Scientist: The target is large ribosomal subunit protein uL13 from a Candidatus Woesearchaeota archaeon: MVTIDATGLIAGRLASYAAKQALLGKTVMIINAEKAVISGDVRRTINEAKYKKFVRGVPRKGPYYSKMPDRYLRRIIRGMLPKTVRGRTAFGRIKCFIGTPAEIGGEAITLPEANASKLPNLQRITIGKLCTELGGKHYG

The starting antibody Fv is: VH: EVQLVESGGGLVKPGGSLKLSCAASGFTFSLHTMSWVRQSPEKRLEWVAEVGTDGNSTYYPDTLTGRFTISRDNAKNTLYLEMTSLRSEDTAMYYCASLQLEDGYWGQGTLVTVSA VL: DIVMTQSPSSLAVSVGEKVTMSCRSSQSVDYKKLDITELAWFQQKPGQSPKMLIYWASKRTSGVPDRFTGSGSGTDFTLTISSVQAEDLAVYYCKQEYKDYTFGGGTKLEIK

Structure prediction before any mutation:
Amino acid sequence: MVTIDATGLIAGRLASYAAKQALLGKTVMIINAEKAVISGDVRRTINEAKYKKFVRGVPRKGPYYSKMPDRYLRRIIRGMLPKTVRGRTAFGRIKCFIGTPAEIGGEAITLPEANASKLPNLQRITIGKLCTELGGKHYG
Amino acid sequence: EVQLVESGGGLVKPGGSLKLSCAASGFTFSLHTMSWVRQSPEKRLEWVAEVGTDGNSTYYPDTLTGRFTISRDNAKNTLYLEMTSLRSEDTAMYYCASLQLEDGYWGQGTLVTVSA
Amino acid sequence: DIVMTQSPSSLAVSVGEKVTMSCRSSQSVDYKKLDITELAWFQQKPGQSPKMLIYWASKRTSGVPDRFTGSGSGTDFTLTISSVQAEDLAVYYCKQEYKDYTFGGGTKLEIK
């Protein structure tokens, strides 16, 4: 089992690492999912996320999970996994959390290679702020 | 410690049926994709079935069309293989396995012999 | 329907010698989205079930001595034992996991 603190981590790089660990068979726990960042132009990122929410032009037609930071990050990870029984099983090993659950956070690791300090500019938005833009609760 | 213990093998006539079981312990069974792999008398290894963690997704090689059924009972930590219409080429040691890349677990196998 | 072909089918060497065996797949087993190669090597000692040595073409599983080295990508793969020990007597199998999980026919290693 591996527990990752998502704070300040680039969501795509975090997701690639988590997918690989899950394919190895490890249970992957990701805490502070709202504090992961998506790199790139903030307005474009928000507009793309809003487009993904629409089904037949009706906002919030699907489940609420796309405006919840833990489910948003988990769905990014789903996109990294192969579309097979093995990939689906690996996806079931991934659990994401908002904040730090009391029983999990004591042994969390960080991923230096995924840290947002590696980005060439300051264009980024946290998943928490992105989900607030999608109509979700304020997560920090 | 991890243990996978197969049972239910034996001698069966062509056209017969067997149901193999695999008792799992020492790990969280419900989080593992489980597989059956067989080894012929000529030592050839062949994957024969896989089931996802919740039992709802099953996968088989095209060559084993419709004769084998994999299932699991997560409450009992048990994996099953139901084999029907058995043929002499199904004679093999049948292994229960969790084929995870870093911590692959294999049982000791149960022998199935199909002979007139 | 990925066919895995291993060579040689058997070989015999003395303790301390270097051994190289090959595995070829009929198509690429690279999963490019994660930059991984879905190829594993297994060791089966006499009377035992198989044991994984190498995953993702080149990564050793825990507890596997560093004399075992996997290499290759795409369709051509090699397992090398840099200094063979008596306990390495086994049949070695490659296995692809890209589609339908298929095994090679094995390479039997004997110790003179």

Colleague: All structures and binding effects here are model predictions, so experiments might show something different.

Scientist: Numbering sequentially along each chain, heavy (HC) and light (LC), the first mutation is HC T53→Q. This CDR-H2 threonine packs against target T89. How would predicted binding shift?

Colleague: It would probably strengthen a great deal. The glutamine lies against target R93 instead. HC W47 gains contact with target V85, HC L101 with target R86 and LC Y31 with target L81, while the salt bridges from HC E102 to target K26 and LC E38 to target R86 disappear. The longer side chain may let the interface settle more snugly. This mutant becomes the parent sequence.

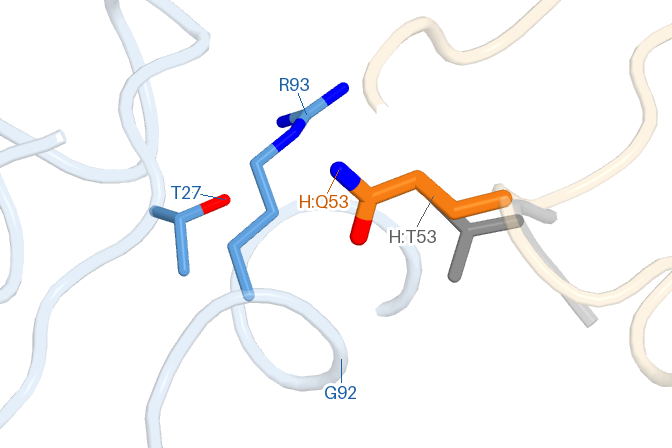
HC T53→Q near target T27, G92 and R93, with the old side chain gray, the new one orange and target residues blue. The close-ups each come from a single predicted structure, whose polar contacts are dashed; a bond that most other predictions lack is treated as absent in the text.

Scientist: HC Q100 in CDR-H3 grazes target L24, G25 and R93. LC Y31 in CDR-L1 rests on target M80, L81 and P82, hydrogen bonding to the backbone of the first two. Is HC Q100→R with LC Y31→K harmful or helpful?

Colleague: Very harmful, by the prediction, and no reliable bound arrangement emerges. Both mutations bring positive charge toward a surface rich in arginine and lysine, and one removes a well-placed ring. Either could be responsible. The parent sequence stays.

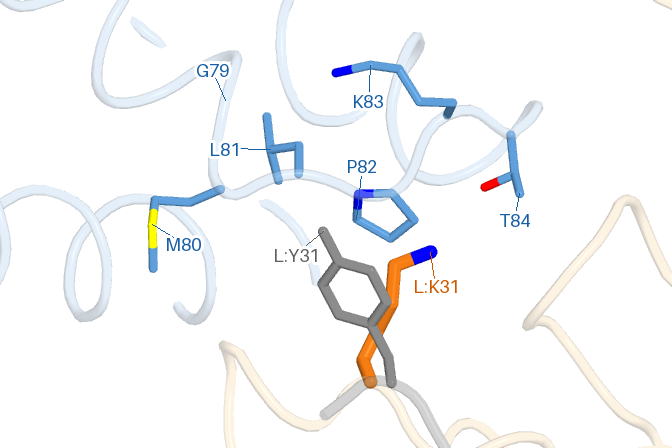
LC Y31→K beside the target stretch from G79 to T84.

Scientist: Take HC Q53→D, HC L99→S, HC Q100→W and LC Y31→F together. HC Q53 lies against target R93 and HC L99 in CDR-H3 brushes target R86, while the other two sit as just described. Could this cost the binder some predicted grip?

Colleague: Yes, the modelled grip loosens sharply, leaving the placement uncertain. Phenylalanine keeps the ring of LC Y31 but lacks its hydrogen-bonding hydroxyl, and tryptophan may crowd HC position 100. With the other mutations present, these remain guesses. None is kept.

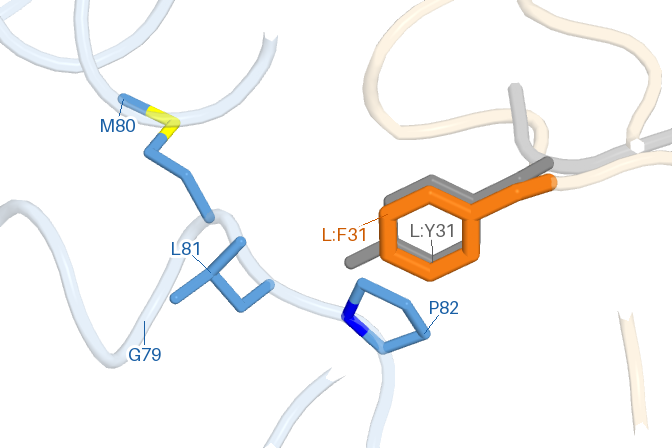
LC Y31→F with target G79, M80, L81 and P82.

Scientist: HC L101 in CDR-H3 packs against target L24 and R86. Describe the change in predicted affinity from HC L101→P.

Colleague: Predicted affinity holds about steady. Proline still touches target L24 but leaves target R86, and HC E102 loses its contact with target L24. Meanwhile LC E38 regains its salt bridge to target R86, and the positive LC K95 is no longer close to that arginine. Better electrostatics may offset the lost packing. The parent sequence keeps leucine.

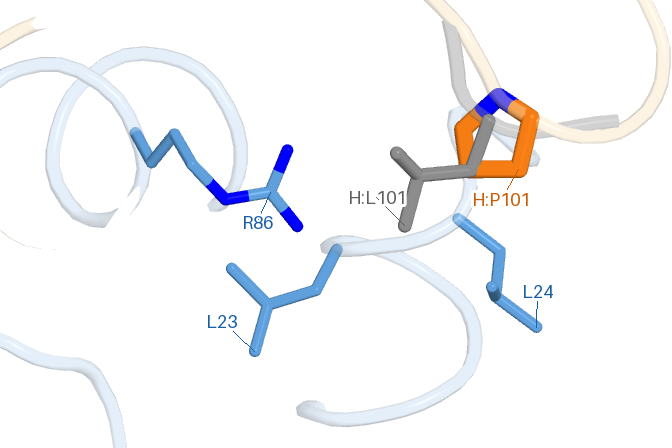
HC L101→P with target L23, L24 and R86.

Scientist: How would predicted binding shift with HC L101→F, LC Y31→D, LC L34→M and LC Y98→W? HC L101 touches target L24 and R86, and LC Y31 holds target M80 to P82. LC L34 in CDR-L1 nestles among target S16, A19, K20 and M80, its backbone hydrogen bonding to K20. LC Y98 in CDR-L3 skims target T84.

Colleague: It would likely weaken greatly, and the complex cannot be modelled with confidence. Aspartate at LC position 31 puts a charge where a ring covered a largely nonpolar patch, which is one plausible cause. The other mutations reshape hydrophobic side chains and may contribute. All are dropped.

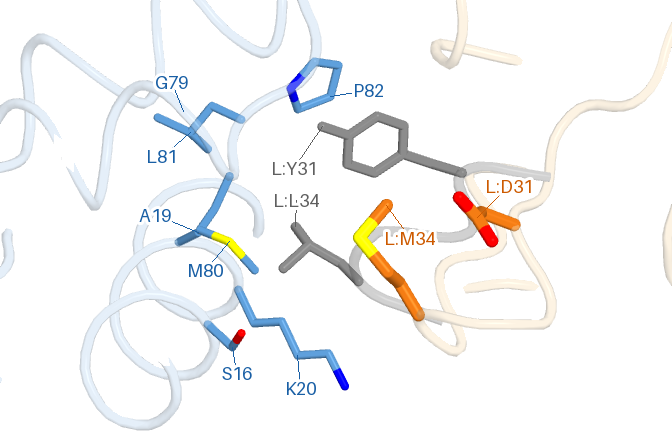
LC L34→M and LC Y31→D near target S16, A19, K20 and G79 to P82.

Scientist: HC T33 in CDR-H1 packs against target T89 and hydrogen bonds to target R93, and HC Q100 only grazes the target. In CDR-L3, LC E97 forms a salt bridge with target R86, and LC K99 brushes target T84. Is combining HC T33→S, HC Q100→N, LC E97→D and LC K99→D harmful or helpful?

Colleague: Helpful, the prediction suggests. HC S33 preserves the threonine's contacts, and HC N100 packs against target G25 and hydrogen bonds to target R93. LC D97 keeps the salt bridge and also packs against target R86. LC D99 remains peripheral, though its negative charge may suit this basic surface. No single mutation can take the credit, and all enter the parent sequence.

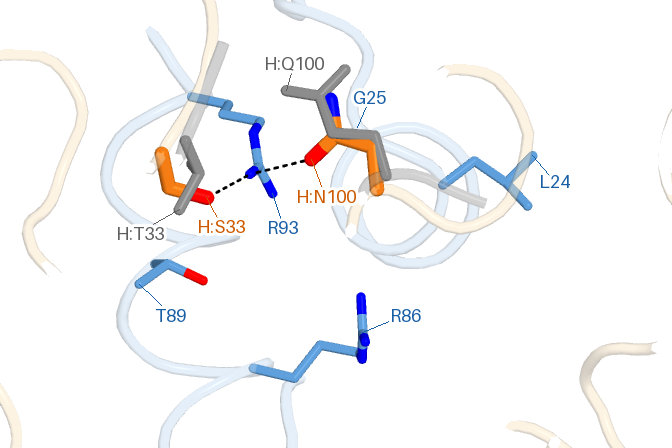
HC Q100→N and HC T33→S with target L24, G25, R86, T89 and R93.

Scientist: The backbone of HC L99 now hydrogen bonds to target R86, and LC L34 still sits among target S16, A19, K20 and M80. Could HC L99→A with LC L34→Y loosen the predicted grip?

Colleague: Yes, it is expected to loosen severely, and no dependable docking remains. Tyrosine may be too bulky for the leucine's niche. Alanine can make the same backbone bond, but might support CDR-H3 less well. The parent sequence keeps both leucines.

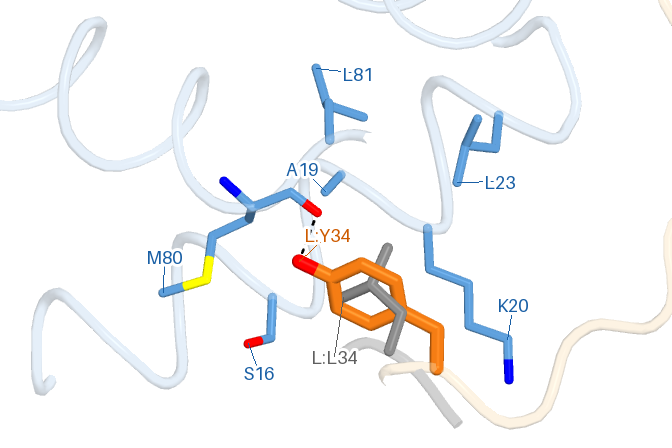
LC L34→Y among target S16, A19, K20, L23, M80 and L81.

Scientist: LC D35 in CDR-L1 has no lasting contact with the target. What does LC D35→N do to predicted affinity?

Colleague: Predicted affinity is essentially unchanged. Asparagine makes no lasting contact either, so the charge here seems to matter little. The mutation is not carried forward.

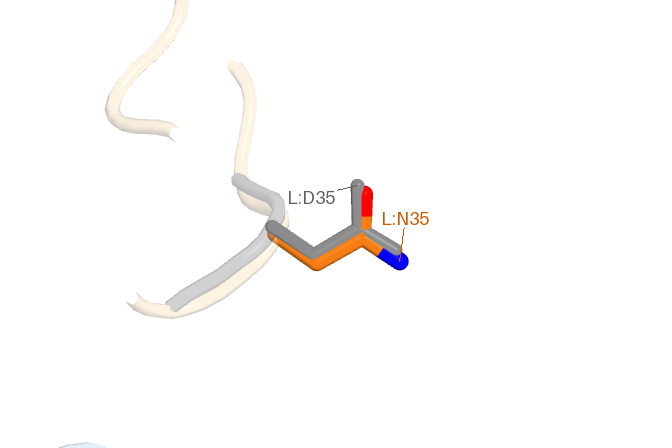
LC D35→N, with no target residue near enough to be drawn.

Scientist: HC N100 contacts target G25 and R93, and HC E102 in CDR-H3 leans on target L24. How would predicted binding respond to HC N100→S with HC E102→D?

Colleague: It would likely weaken a lot, with no trustworthy bound structure. Both mutations look conservative, but both shorten a side chain. Serine may fall short of target R93, and aspartate offers less carbon surface to target L24. The parent sequence stands.

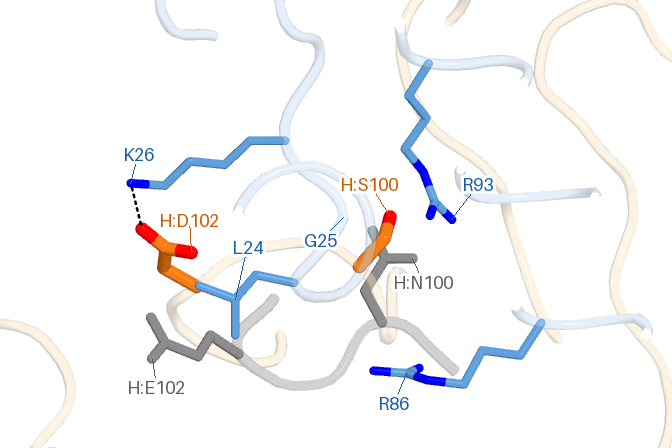
HC N100→S and HC E102→D with target L24, G25, K26, R86 and R93.

Scientist: The framework residue LC Y55 packs against target L24, and LC Y98 skims target T84. Would LC Y55→D with LC Y98→V help or harm?

Colleague: The prediction is that it harms greatly. LC D55 gains a salt bridge to target R86 but gives up target L24, while LC V98 stays marginal. CDR-H3 also rearranges. HC N100 trades target G25 and R93 for R86, and HC L101 picks up target G25 but loses a backbone hydrogen bond with target L24. The new charge pair apparently cannot pay for those losses, and neither mutation is kept.

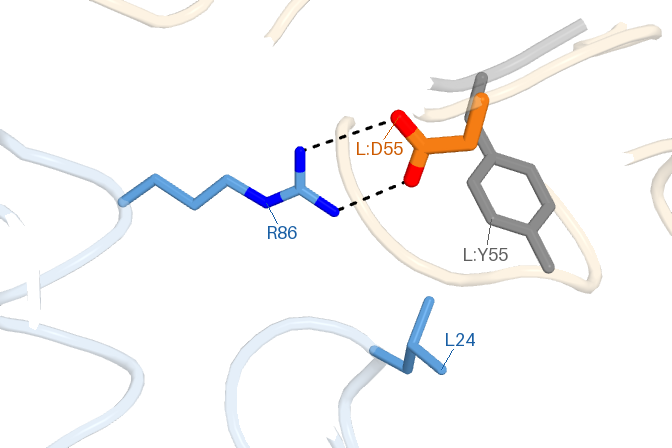
LC Y55→D with target L24 and R86.

Scientist: LC W56 in CDR-L2 lies against target K20 and L24. Could LC W56→L cost any predicted grip?

Colleague: Yes, the modelled grip loosens drastically, and the binder has no convincing placement. This mutation stands alone, so the position itself matters. Leucine is hydrophobic too, but probably cannot replace the broad, flat ring against these side chains. Tryptophan stays.

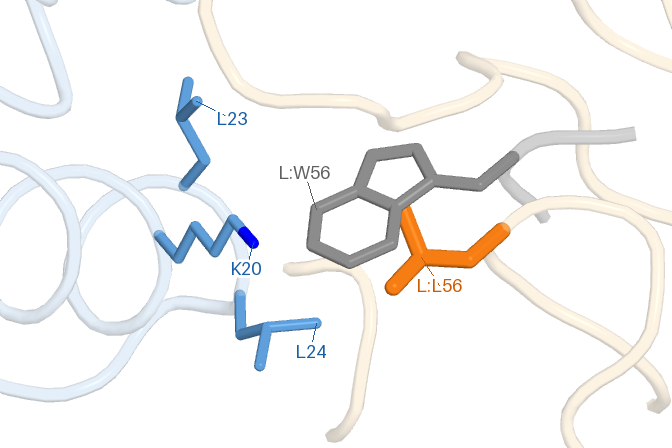
LC W56→L with target K20, L23 and L24.

Scientist: HC S33 contacts target T89 and R93, and HC Y59 in CDR-H2 packs against target V85 and R88. HC L101 touches target L24 and R86, with a backbone hydrogen bond to L24, which LC Y55 also covers. Describe predicted affinity after HC S33→T, HC Y59→Q, HC L101→I and LC Y55→H.

Colleague: Predicted affinity falls steeply, and the bound geometry is unresolved. Threonine at HC position 33 made the same contacts earlier, so it is a weaker suspect. Replacing the tyrosines with smaller, more polar residues may strip away packing, and isoleucine's branching may disturb CDR-H3. The parent sequence is unchanged.

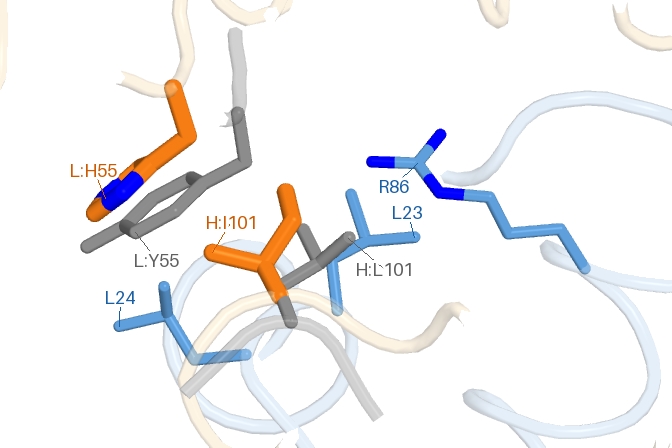
HC L101→I and LC Y55→H with target L23, L24 and R86.

Scientist: How would predicted binding move with HC S33→Q, HC L101→R, LC E38→Y and LC Y98→T? The HC residues sit as just described. LC E38 in CDR-L1 lightly touches target P82 and R86, and LC Y98 skims target T84.

Colleague: It would probably weaken substantially. HC Q33 keeps target T89 but loses the hydrogen bond to target R93, and HC R101 merely brushes target L24. The new LC residues make only glancing contacts. LC Y101 gains a hydrogen bond to target R86, but HC W47, Y59 and N100 lose their packing on target V85, R88 and G25, respectively. The longer HC side chains may unseat that chain. Nothing is retained.

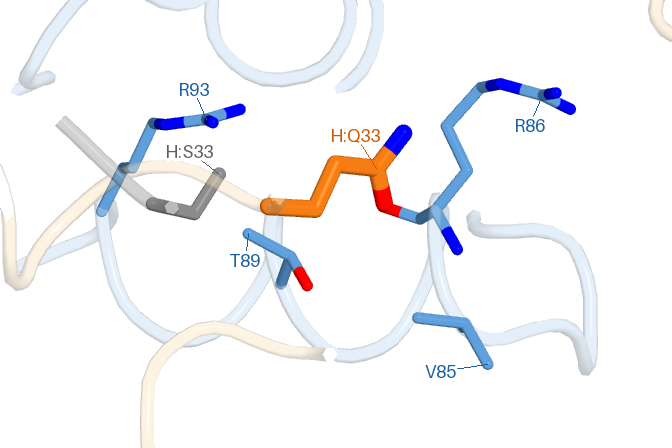
HC S33→Q with target V85, R86, T89 and R93.

Scientist: HC Q53 rests on target R93, and HC L101 still engages target L24 and R86. Is HC Q53→T with HC L101→P harmful or helpful?

Colleague: Harmful, according to the prediction. Threonine finds no stable contact. Proline keeps its packing on target L24 but loses target R86 and the backbone hydrogen bond. As before, LC E38 pairs with target R86 and LC K95 is no longer near it. Proline was neutral in an earlier parent sequence, so losing the glutamine is the likelier cause. Both mutations are set aside.

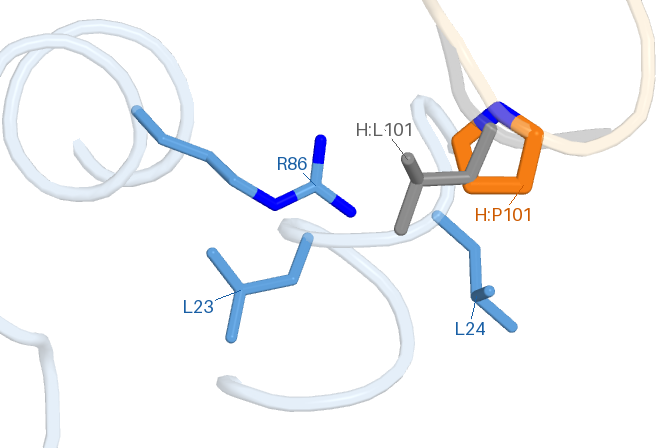
HC L101→P beside target L23, L24 and R86.

Scientist: LC D30 in CDR-L1 makes no steady contact, and LC E38 just grazes target P82 and R86. Could LC D30→L with LC E38→M cost some predicted grip?

Colleague: No, the modelled grip tightens. LC M38 packs against target R86, while LC L30 stays out of contact. LC I36 gains packing on target K20, as LC W56 loses it and LC L34 loses its hydrogen bond there. LC D97 no longer packs against target R86 but keeps the salt bridge. Methionine may suit the arginine's carbon chain, though an indirect effect of LC L30 on the loop is also possible. Both join the parent sequence.

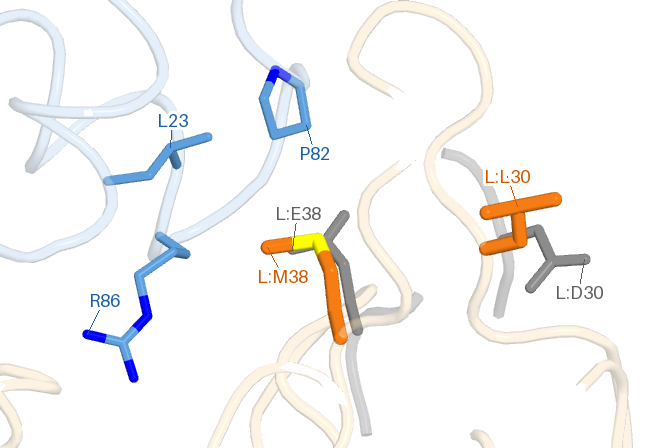
LC E38→M and LC D30→L, with target L23, P82 and R86.

Scientist: Which design comes out best overall?

Colleague: That last mutant, which has a confidently modelled interface and is predicted to bind far better than the start. It carries HC T33→S, T53→Q and Q100→N, plus LC D30→L, E38→M, E97→D and K99→D: VH: EVQLVESGGGLVKPGGSLKLSCAASGFTFSLHSMSWVRQSPEKRLEWVAEVGQDGNSTYYPDTLTGRFTISRDNAKNTLYLEMTSLRSEDTAMYYCASLNLEDGYWGQGTLVTVSA VL: DIVMTQSPSSLAVSVGEKVTMSCRSSQSVLYKKLDITMLAWFQQKPGQSPKMLIYWASKRTSGVPDRFTGSGSGTDFTLTISSVQAEDLAVYYCKQDYDDYTFGGGTKLEIK

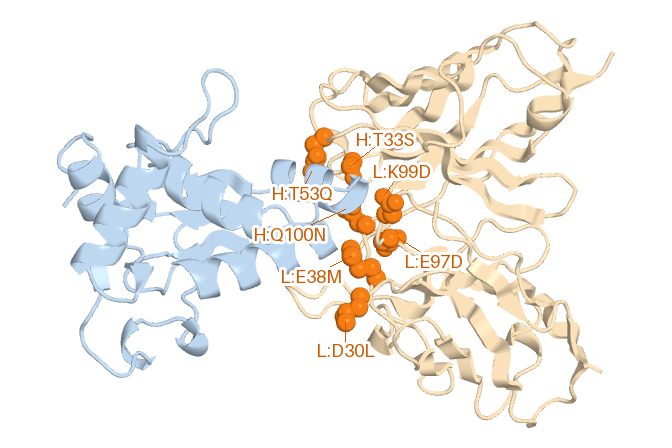
The whole final complex, with the target pale blue, the binder pale orange and side chains that differ from the start as orange spheres.

Scientist: What does this target want from a binder?

Colleague: The predictions favor broad aromatic and hydrophobic cover. That means LC W56, LC Y55 and HC L101 on target L24, LC Y31 on target M80 to P82, and LC L34 among target S16, K20 and M80. HC W47, HC Y59 and LC Y101 cover target V85. Of these, tryptophan at LC position 56 has the most direct support.

Around target T89 and R93, they favor compact hydrogen-bonding side chains such as HC S33 and N100. Glutamine is preferred to threonine at HC position 53, although it is not among the final design's steady contacts. Target R86 suits an acidic partner, LC D97, alongside packing from LC M38 and Y101.

They argue against shrinking the interface aromatics or trading their packing for a salt bridge. Less certainly, since those mutations came in groups, they disfavor added positive charge, a bulky ring at LC position 34 and further shortening at HC positions 100 and 102.